Q: What is the target?

A: It is a probable Fe(2+)-trafficking protein from the Terrabacteria group, possibly just one domain of it. Everything said here about structure and binding is computed rather than measured.

Q: These are the starting sequences.

Target: MSRTVHCVKLGKDLPGLEEPPFPGALGERIYENVSAEAYELWKPHLTTIINHYGLNPADPETRRMLRQEMEAFFFGQENLEADNLSPDTVQQ

Binder, an 87-residue minibinder: MSEREKIKEEVKKKLKEIEKRLEELKEKFEEEPDLSDEEIGKMMEELAEMNLFLRDVMQKFPELAEEALKLQQKVLQFLVFELPDPQ

Where do they meet?

A: The target's site combines helical residues, including Y39, W42, K43, L46, T47, I50, N51, R63, L66, R67 and M70, with loops around F22 and P57. The binder engages it through its second and third helices and its tail. Each mutant is compared with the reference, the best design so far.

Q: What does Q73Y, in the binder's third helix, do?

A: Predicted affinity rises sharply. Glutamine lay against the target's K43, P44 and T47; tyrosine keeps K43 and reaches L46, while binder Q77 gains a hydrogen bond to the target's P21 backbone. Some contacts elsewhere drop away, but the ring probably suits the nonpolar surface of L46 and the lysine's stem. This mutant becomes the reference.

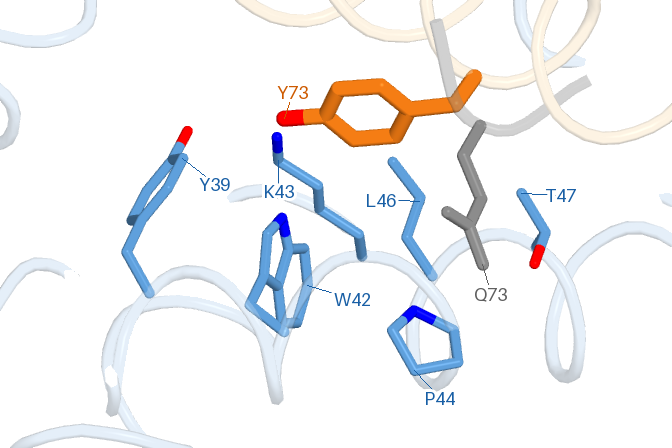
Q73Y near target Y39, K43, L46 and T47, with the old side chain gray, the new one orange and target residues blue. Throughout, dashed lines are the polar contacts of just the one model drawn; the text counts only contacts that most of the models share.

Q: And Q72Y+V80T, in the same helix?

A: The modelled interface deteriorates badly. Tyrosine rests against target T47 but gives up glutamine's hydrogen bond to target N51. Threonine stays beside target L66, bringing a hydroxyl to a greasy neighbor, and the backbone bond to target R67 disappears. Either substitution could be responsible.

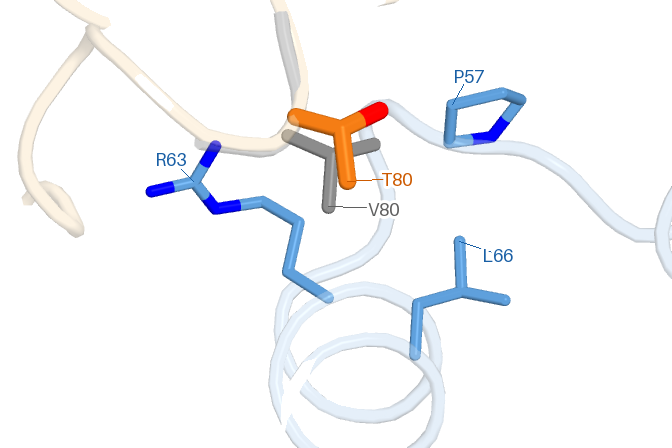
V80T with target P57, R63 and L66.

Q: What about M44L+L79A, in the second and third helices?

A: This mutant is predicted to bind better and becomes the reference. Leucine 44 touches target A58 as well as R63. Alanine 79 gives up contact with target P57 and A58 but keeps its backbone bond to R63. Binder V80 loses its bond to R63, while D85 adds a salt bridge to target R67. The pair may fit better around A58, though neither substitution can be credited alone.

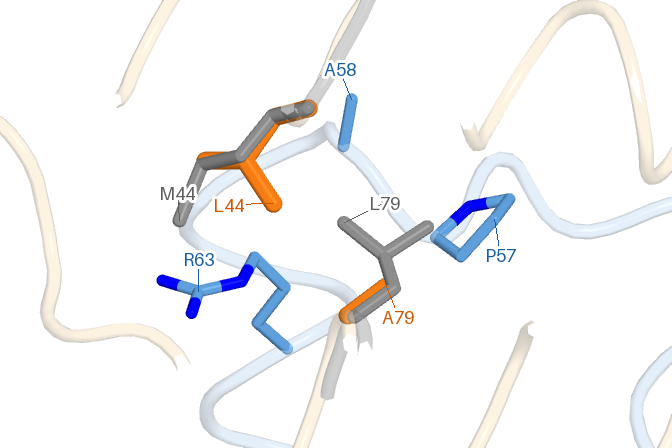
M44L+L79A with target P57, A58 and R63.

Q: How does N51H, in the binder's second helix, fare?

A: Predicted affinity falls. Histidine keeps asparagine's contact with target P57 and adds I50, but binder Q77 loses its hydrogen bond to target Y39. The ring may shift how the helices sit.

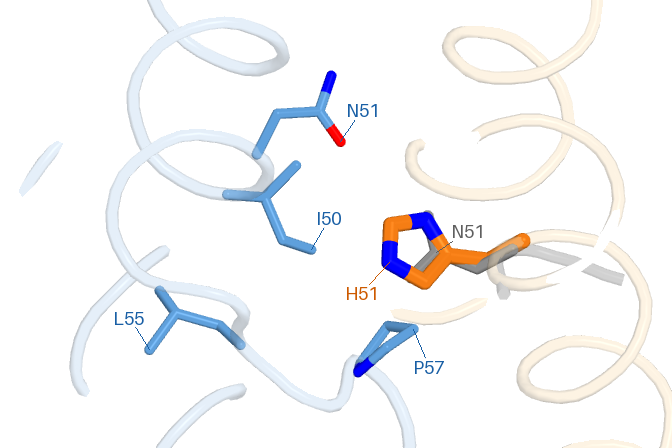
N51H with target I50, N51, L55 and P57.

Q: And N51G+P84Q, which also changes the tail?

A: It is predicted to bind much worse. Neither new residue holds a steady contact, so position 51 lets go of target P57. The Q77 bond to target Y39 goes, as do the backbone bonds from binder A79 and L83 to target R63. Both substitutions add flexibility, a plausible cost.

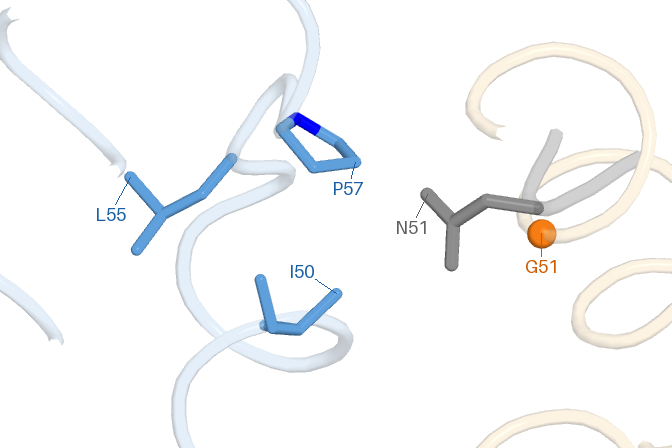
N51G with target I50, L55 and P57.

Q: What happens with A48F+D85H?

A: Predicted affinity falls steeply. In the second helix, phenylalanine adds target N56 to alanine's contact with P57. In the tail, histidine lies against target R63 and R64, without aspartate's salt bridges to R63 and R67. Losing a negative charge among arginines is a likely cost, though the bulky phenylalanine may contribute.

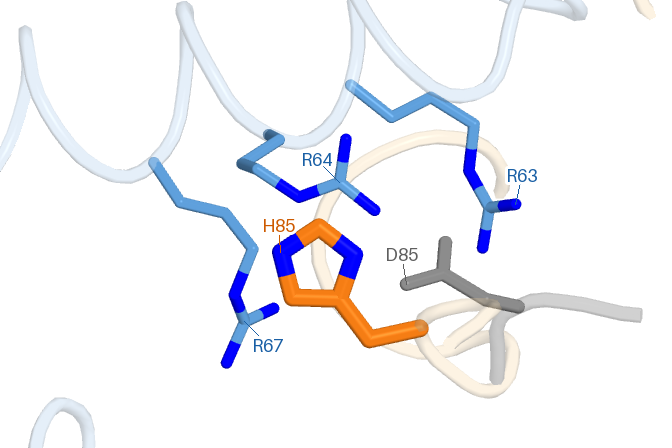
D85H with target R63, R64 and R67.

Q: What about M58R, in the second helix?

A: The modelled interface is about as good as before, so the reference stays. Methionine only grazed target N51; arginine rests against it, and binder Q72 picks up target T47, with no evident benefit.

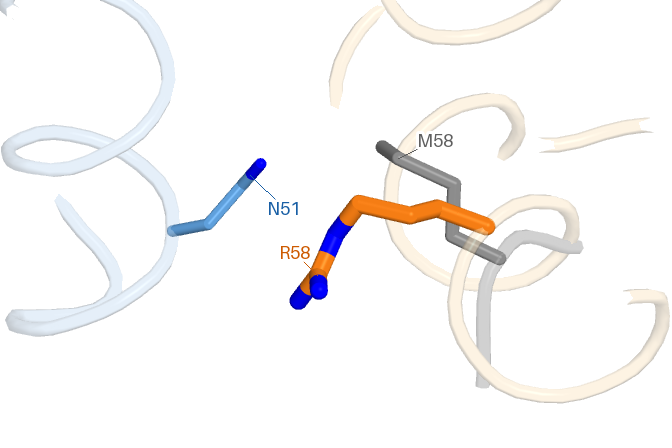
M58R with target N51.

Q: And F81A+D85A?

A: This mutant is predicted to bind worse. Phenylalanine nestled among the target's F22, W42, L66, R67 and M70; alanine keeps only F22 and a backbone bond to R67. Position 85 loses its salt bridges too. New hydrogen bonds from binder R55 and Q77 apparently cannot offset the emptied hydrophobic pocket and missing charge, whose separate costs are unknown.

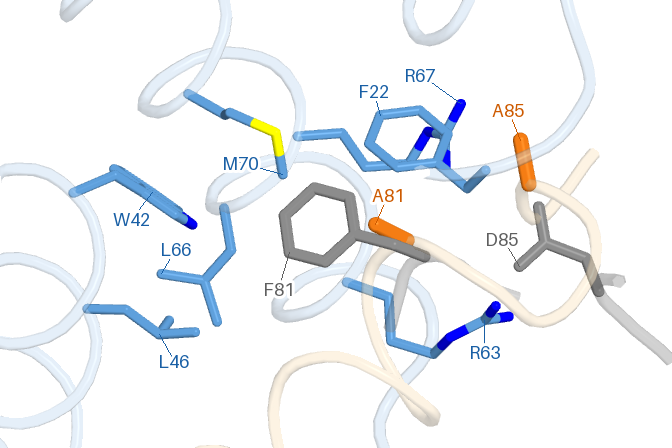
F81A+D85A with target F22, W42, R63, L66, R67 and M70.

Q: What does R55H do in the second helix?

A: Predicted affinity holds about steady. Histidine lies against target N51, as arginine did, and adds a hydrogen bond to it. That bond may merely replace one with water. The reference is unchanged.

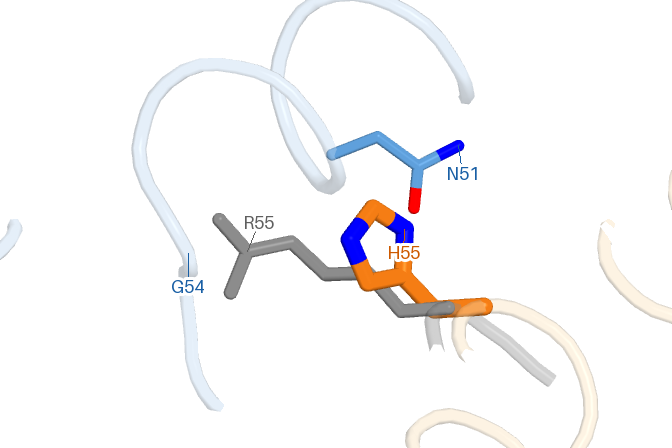
R55H with target N51 and G54.

Q: How about P84S, in the tail?

A: The modelled interface deteriorates. Proline only brushed target R63, whereas serine hydrogen-bonds to R63 and R67. However, R63 loses its backbone bonds with binder A79 and L83 and its salt bridge with D85. Proline's rigidity may be what positions these neighbors.

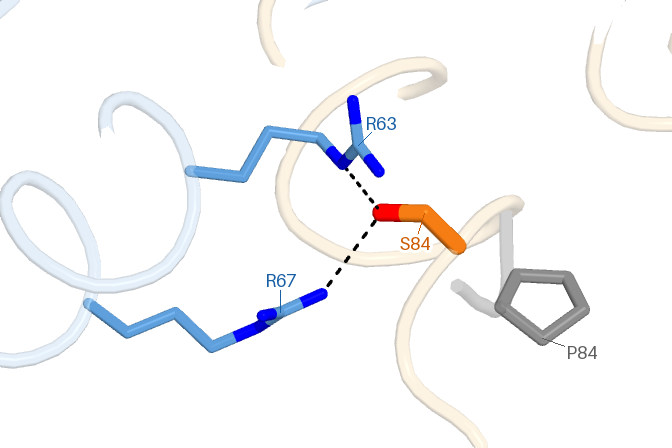
P84S with target R63 and R67.

Q: And P84A?

A: Predicted affinity falls here too. Alanine gains a backbone bond to target R67, but the A79 and L83 bonds to R63 vanish again, along with the Q77 bond to target Y39. Polar and nonpolar replacements share the loss at R63, supporting a role for proline in shaping the tail.

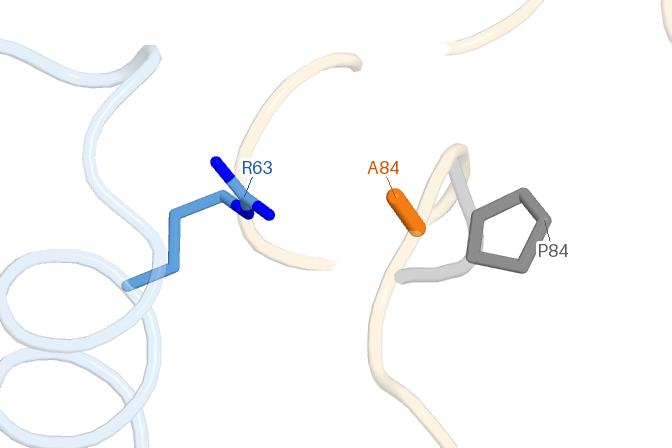
P84A with target R63.

Q: What comes of E45F+Q72S?

A: The mutant is predicted to bind far worse. Position 45, in the second helix, only skims target A58 with either side chain. Serine seems too short for glutamine's hydrogen bond to target N51, and binder N51 loses target P57. The lost bond is a suspect, but E45F cannot be excluded.

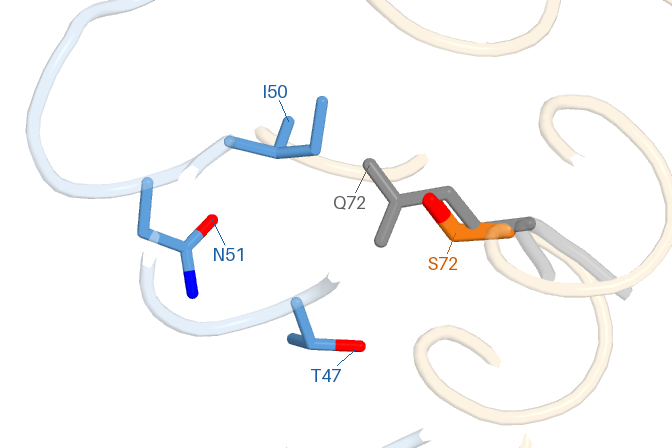
Q72S with target T47, I50 and N51.

Q: What about A48G?

A: Predicted affinity is essentially unchanged, and the reference stands. Alanine's contact with target P57 fades to a light touch along the loop. Binder R55 meanwhile reaches target G54 and bonds to the target's L55 backbone, perhaps compensating.

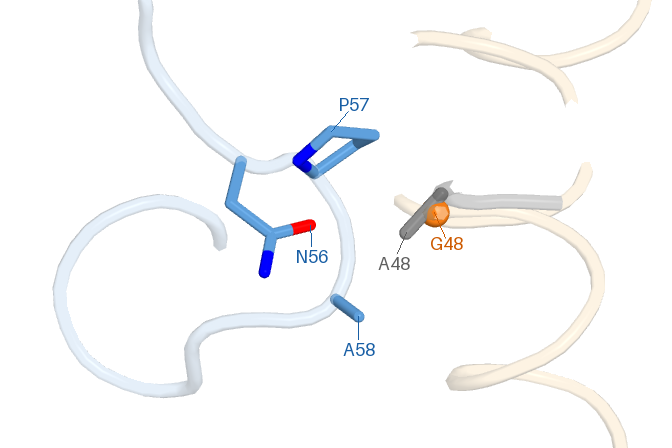
A48G with target N56, P57 and A58.

Q: And N51K+Q72D?

A: The modelled interface deteriorates severely. Lysine touches target I50 and P57, much as histidine did, while the shorter aspartate loses the hydrogen bond to target N51. All the mutants altering Q72 so far lose that bond and are predicted to bind much worse, though each carries another substitution.

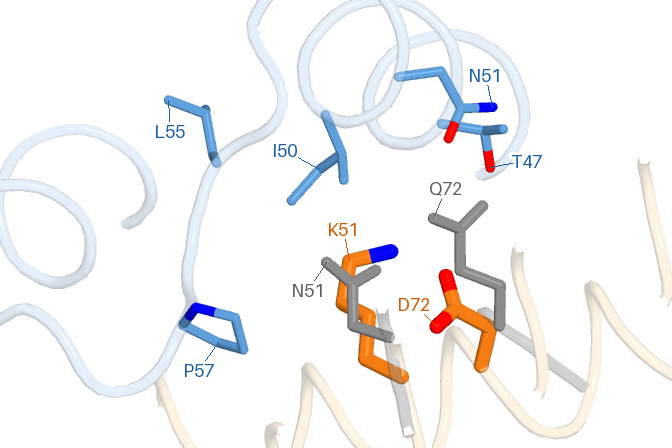
N51K+Q72D with target T47, I50, N51 and P57.

Q: How does L44G+R55L turn out?

A: Predicted affinity falls a long way. Glycine loses leucine's contact with target R63 and scarcely reaches A58, and the Q77 bond to target Y39 disappears. Leucine 55 still meets target N51. Since position 55 tolerated histidine, glycine seems the likelier cause, removing nonpolar surface and perhaps loosening the helix, but it is not isolated.

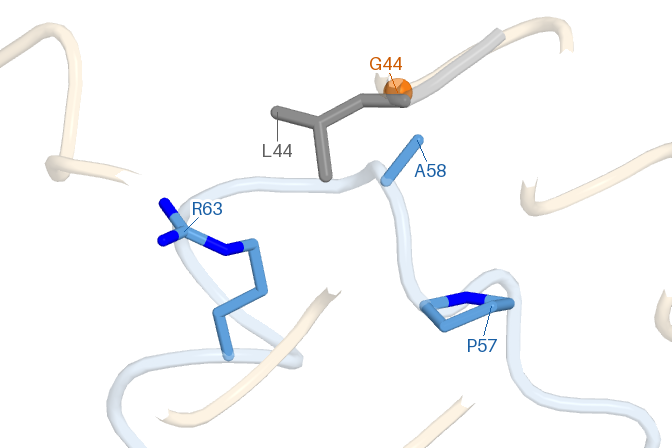
L44G with target P57, A58 and R63.

Q: What about Y73L+L76G, in the third helix?

A: It is predicted to bind much worse. In the current reference, Y73 also hydrogen-bonds to target Y39; leucine loses that bond and L46, touching target K43 and T47. Glycine 76 abandons the target's L46, T47 and I50 and only grazes P57. New bonds elsewhere apparently cannot replace this hydrophobic cover.

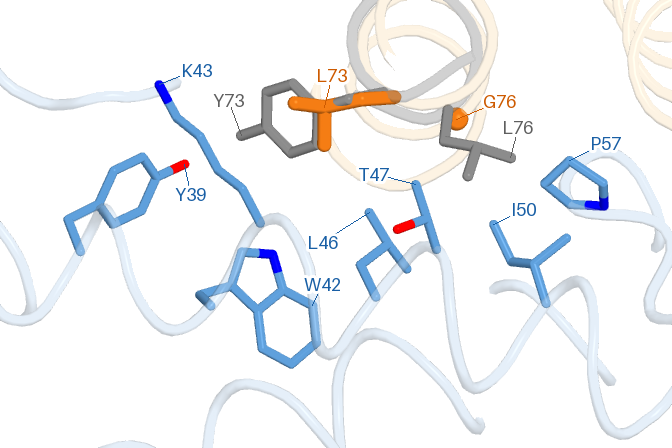
Y73L+L76G with target Y39, K43, L46, T47, I50 and P57.

Q: And K6R+E82V?

A: Predicted affinity hardly moves, and the reference is retained. Position 6, in the first helix, has no steady target contact either way. Position 82 goes from brushing target P21 and F22 to brushing only F22. The Q77 bond to target Y39 is lost here too, so its loss alone may not explain the declines in other mutants.

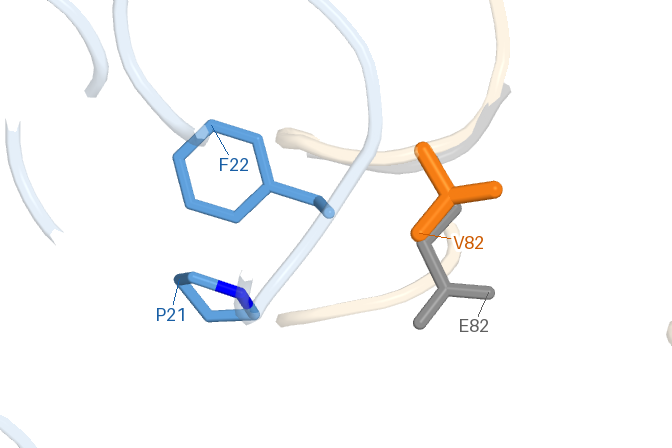
E82V with target P21 and F22.

Q: What does Y73R do?

A: The modelled interface deteriorates greatly. Arginine lies against target P44 and T47, much like the original glutamine, giving up Y39, K43 and L46. Binder Q77 also loses its bond to target P21. The flexible chain probably cannot stand in for the ring, and its charge may be unwelcome near K43.

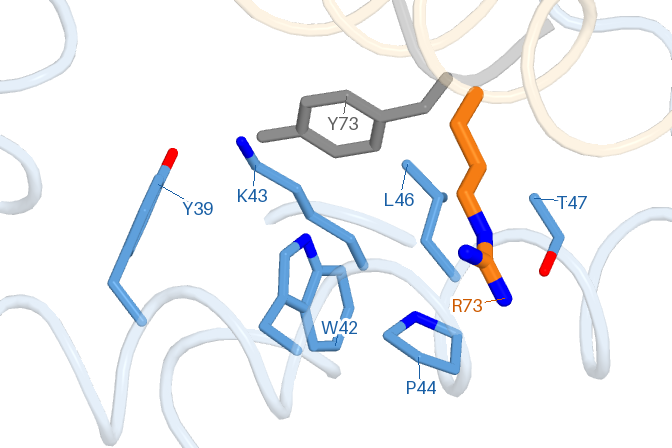
Y73R with target Y39, K43, P44, L46 and T47.

Q: Which design is best overall?

A: The one carrying M44L+Q73Y+L79A, which is predicted to bind far better than the start, with a confidently modelled interface.

Its sequence: MSEREKIKEEVKKKLKEIEKRLEELKEKFEEEPDLSDEEIGKMLEELAEMNLFLRDVMQKFPELAEEALKLQYKVLQFAVFELPDPQ

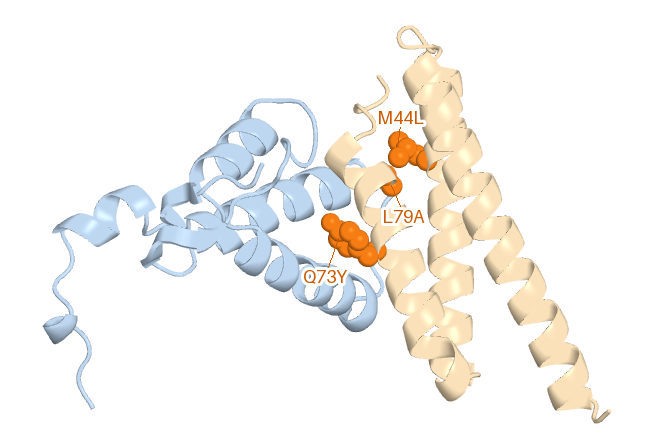
The final complex, with the target pale blue, the binder pale orange and side chains that differ from the start as orange spheres.

Q: What does this target want from a binder?

A: The predictions most clearly favor tyrosine at binder position 73, against target K43 and L46 and bonded to Y39, and proline at 84, which seems to hold the backbone around target R63. Paired substitutions suggest keeping hydrophobic L76 over target L46 and I50, aromatic F81 in the pocket by target W42, and L44 with a small residue at 79 near target A58. They also point to Q72 for bonding to target N51, and an acidic residue at 85 for target R63 and R67.

At binder position 51, asparagine is preferred to the replacements tried, while 55 and 58 allow some variation. The predictions argue against arginine at 73, glycine at 44 or 76, and trading the tail's proline for new hydrogen bonds, since extra contacts alone do not reliably raise predicted affinity.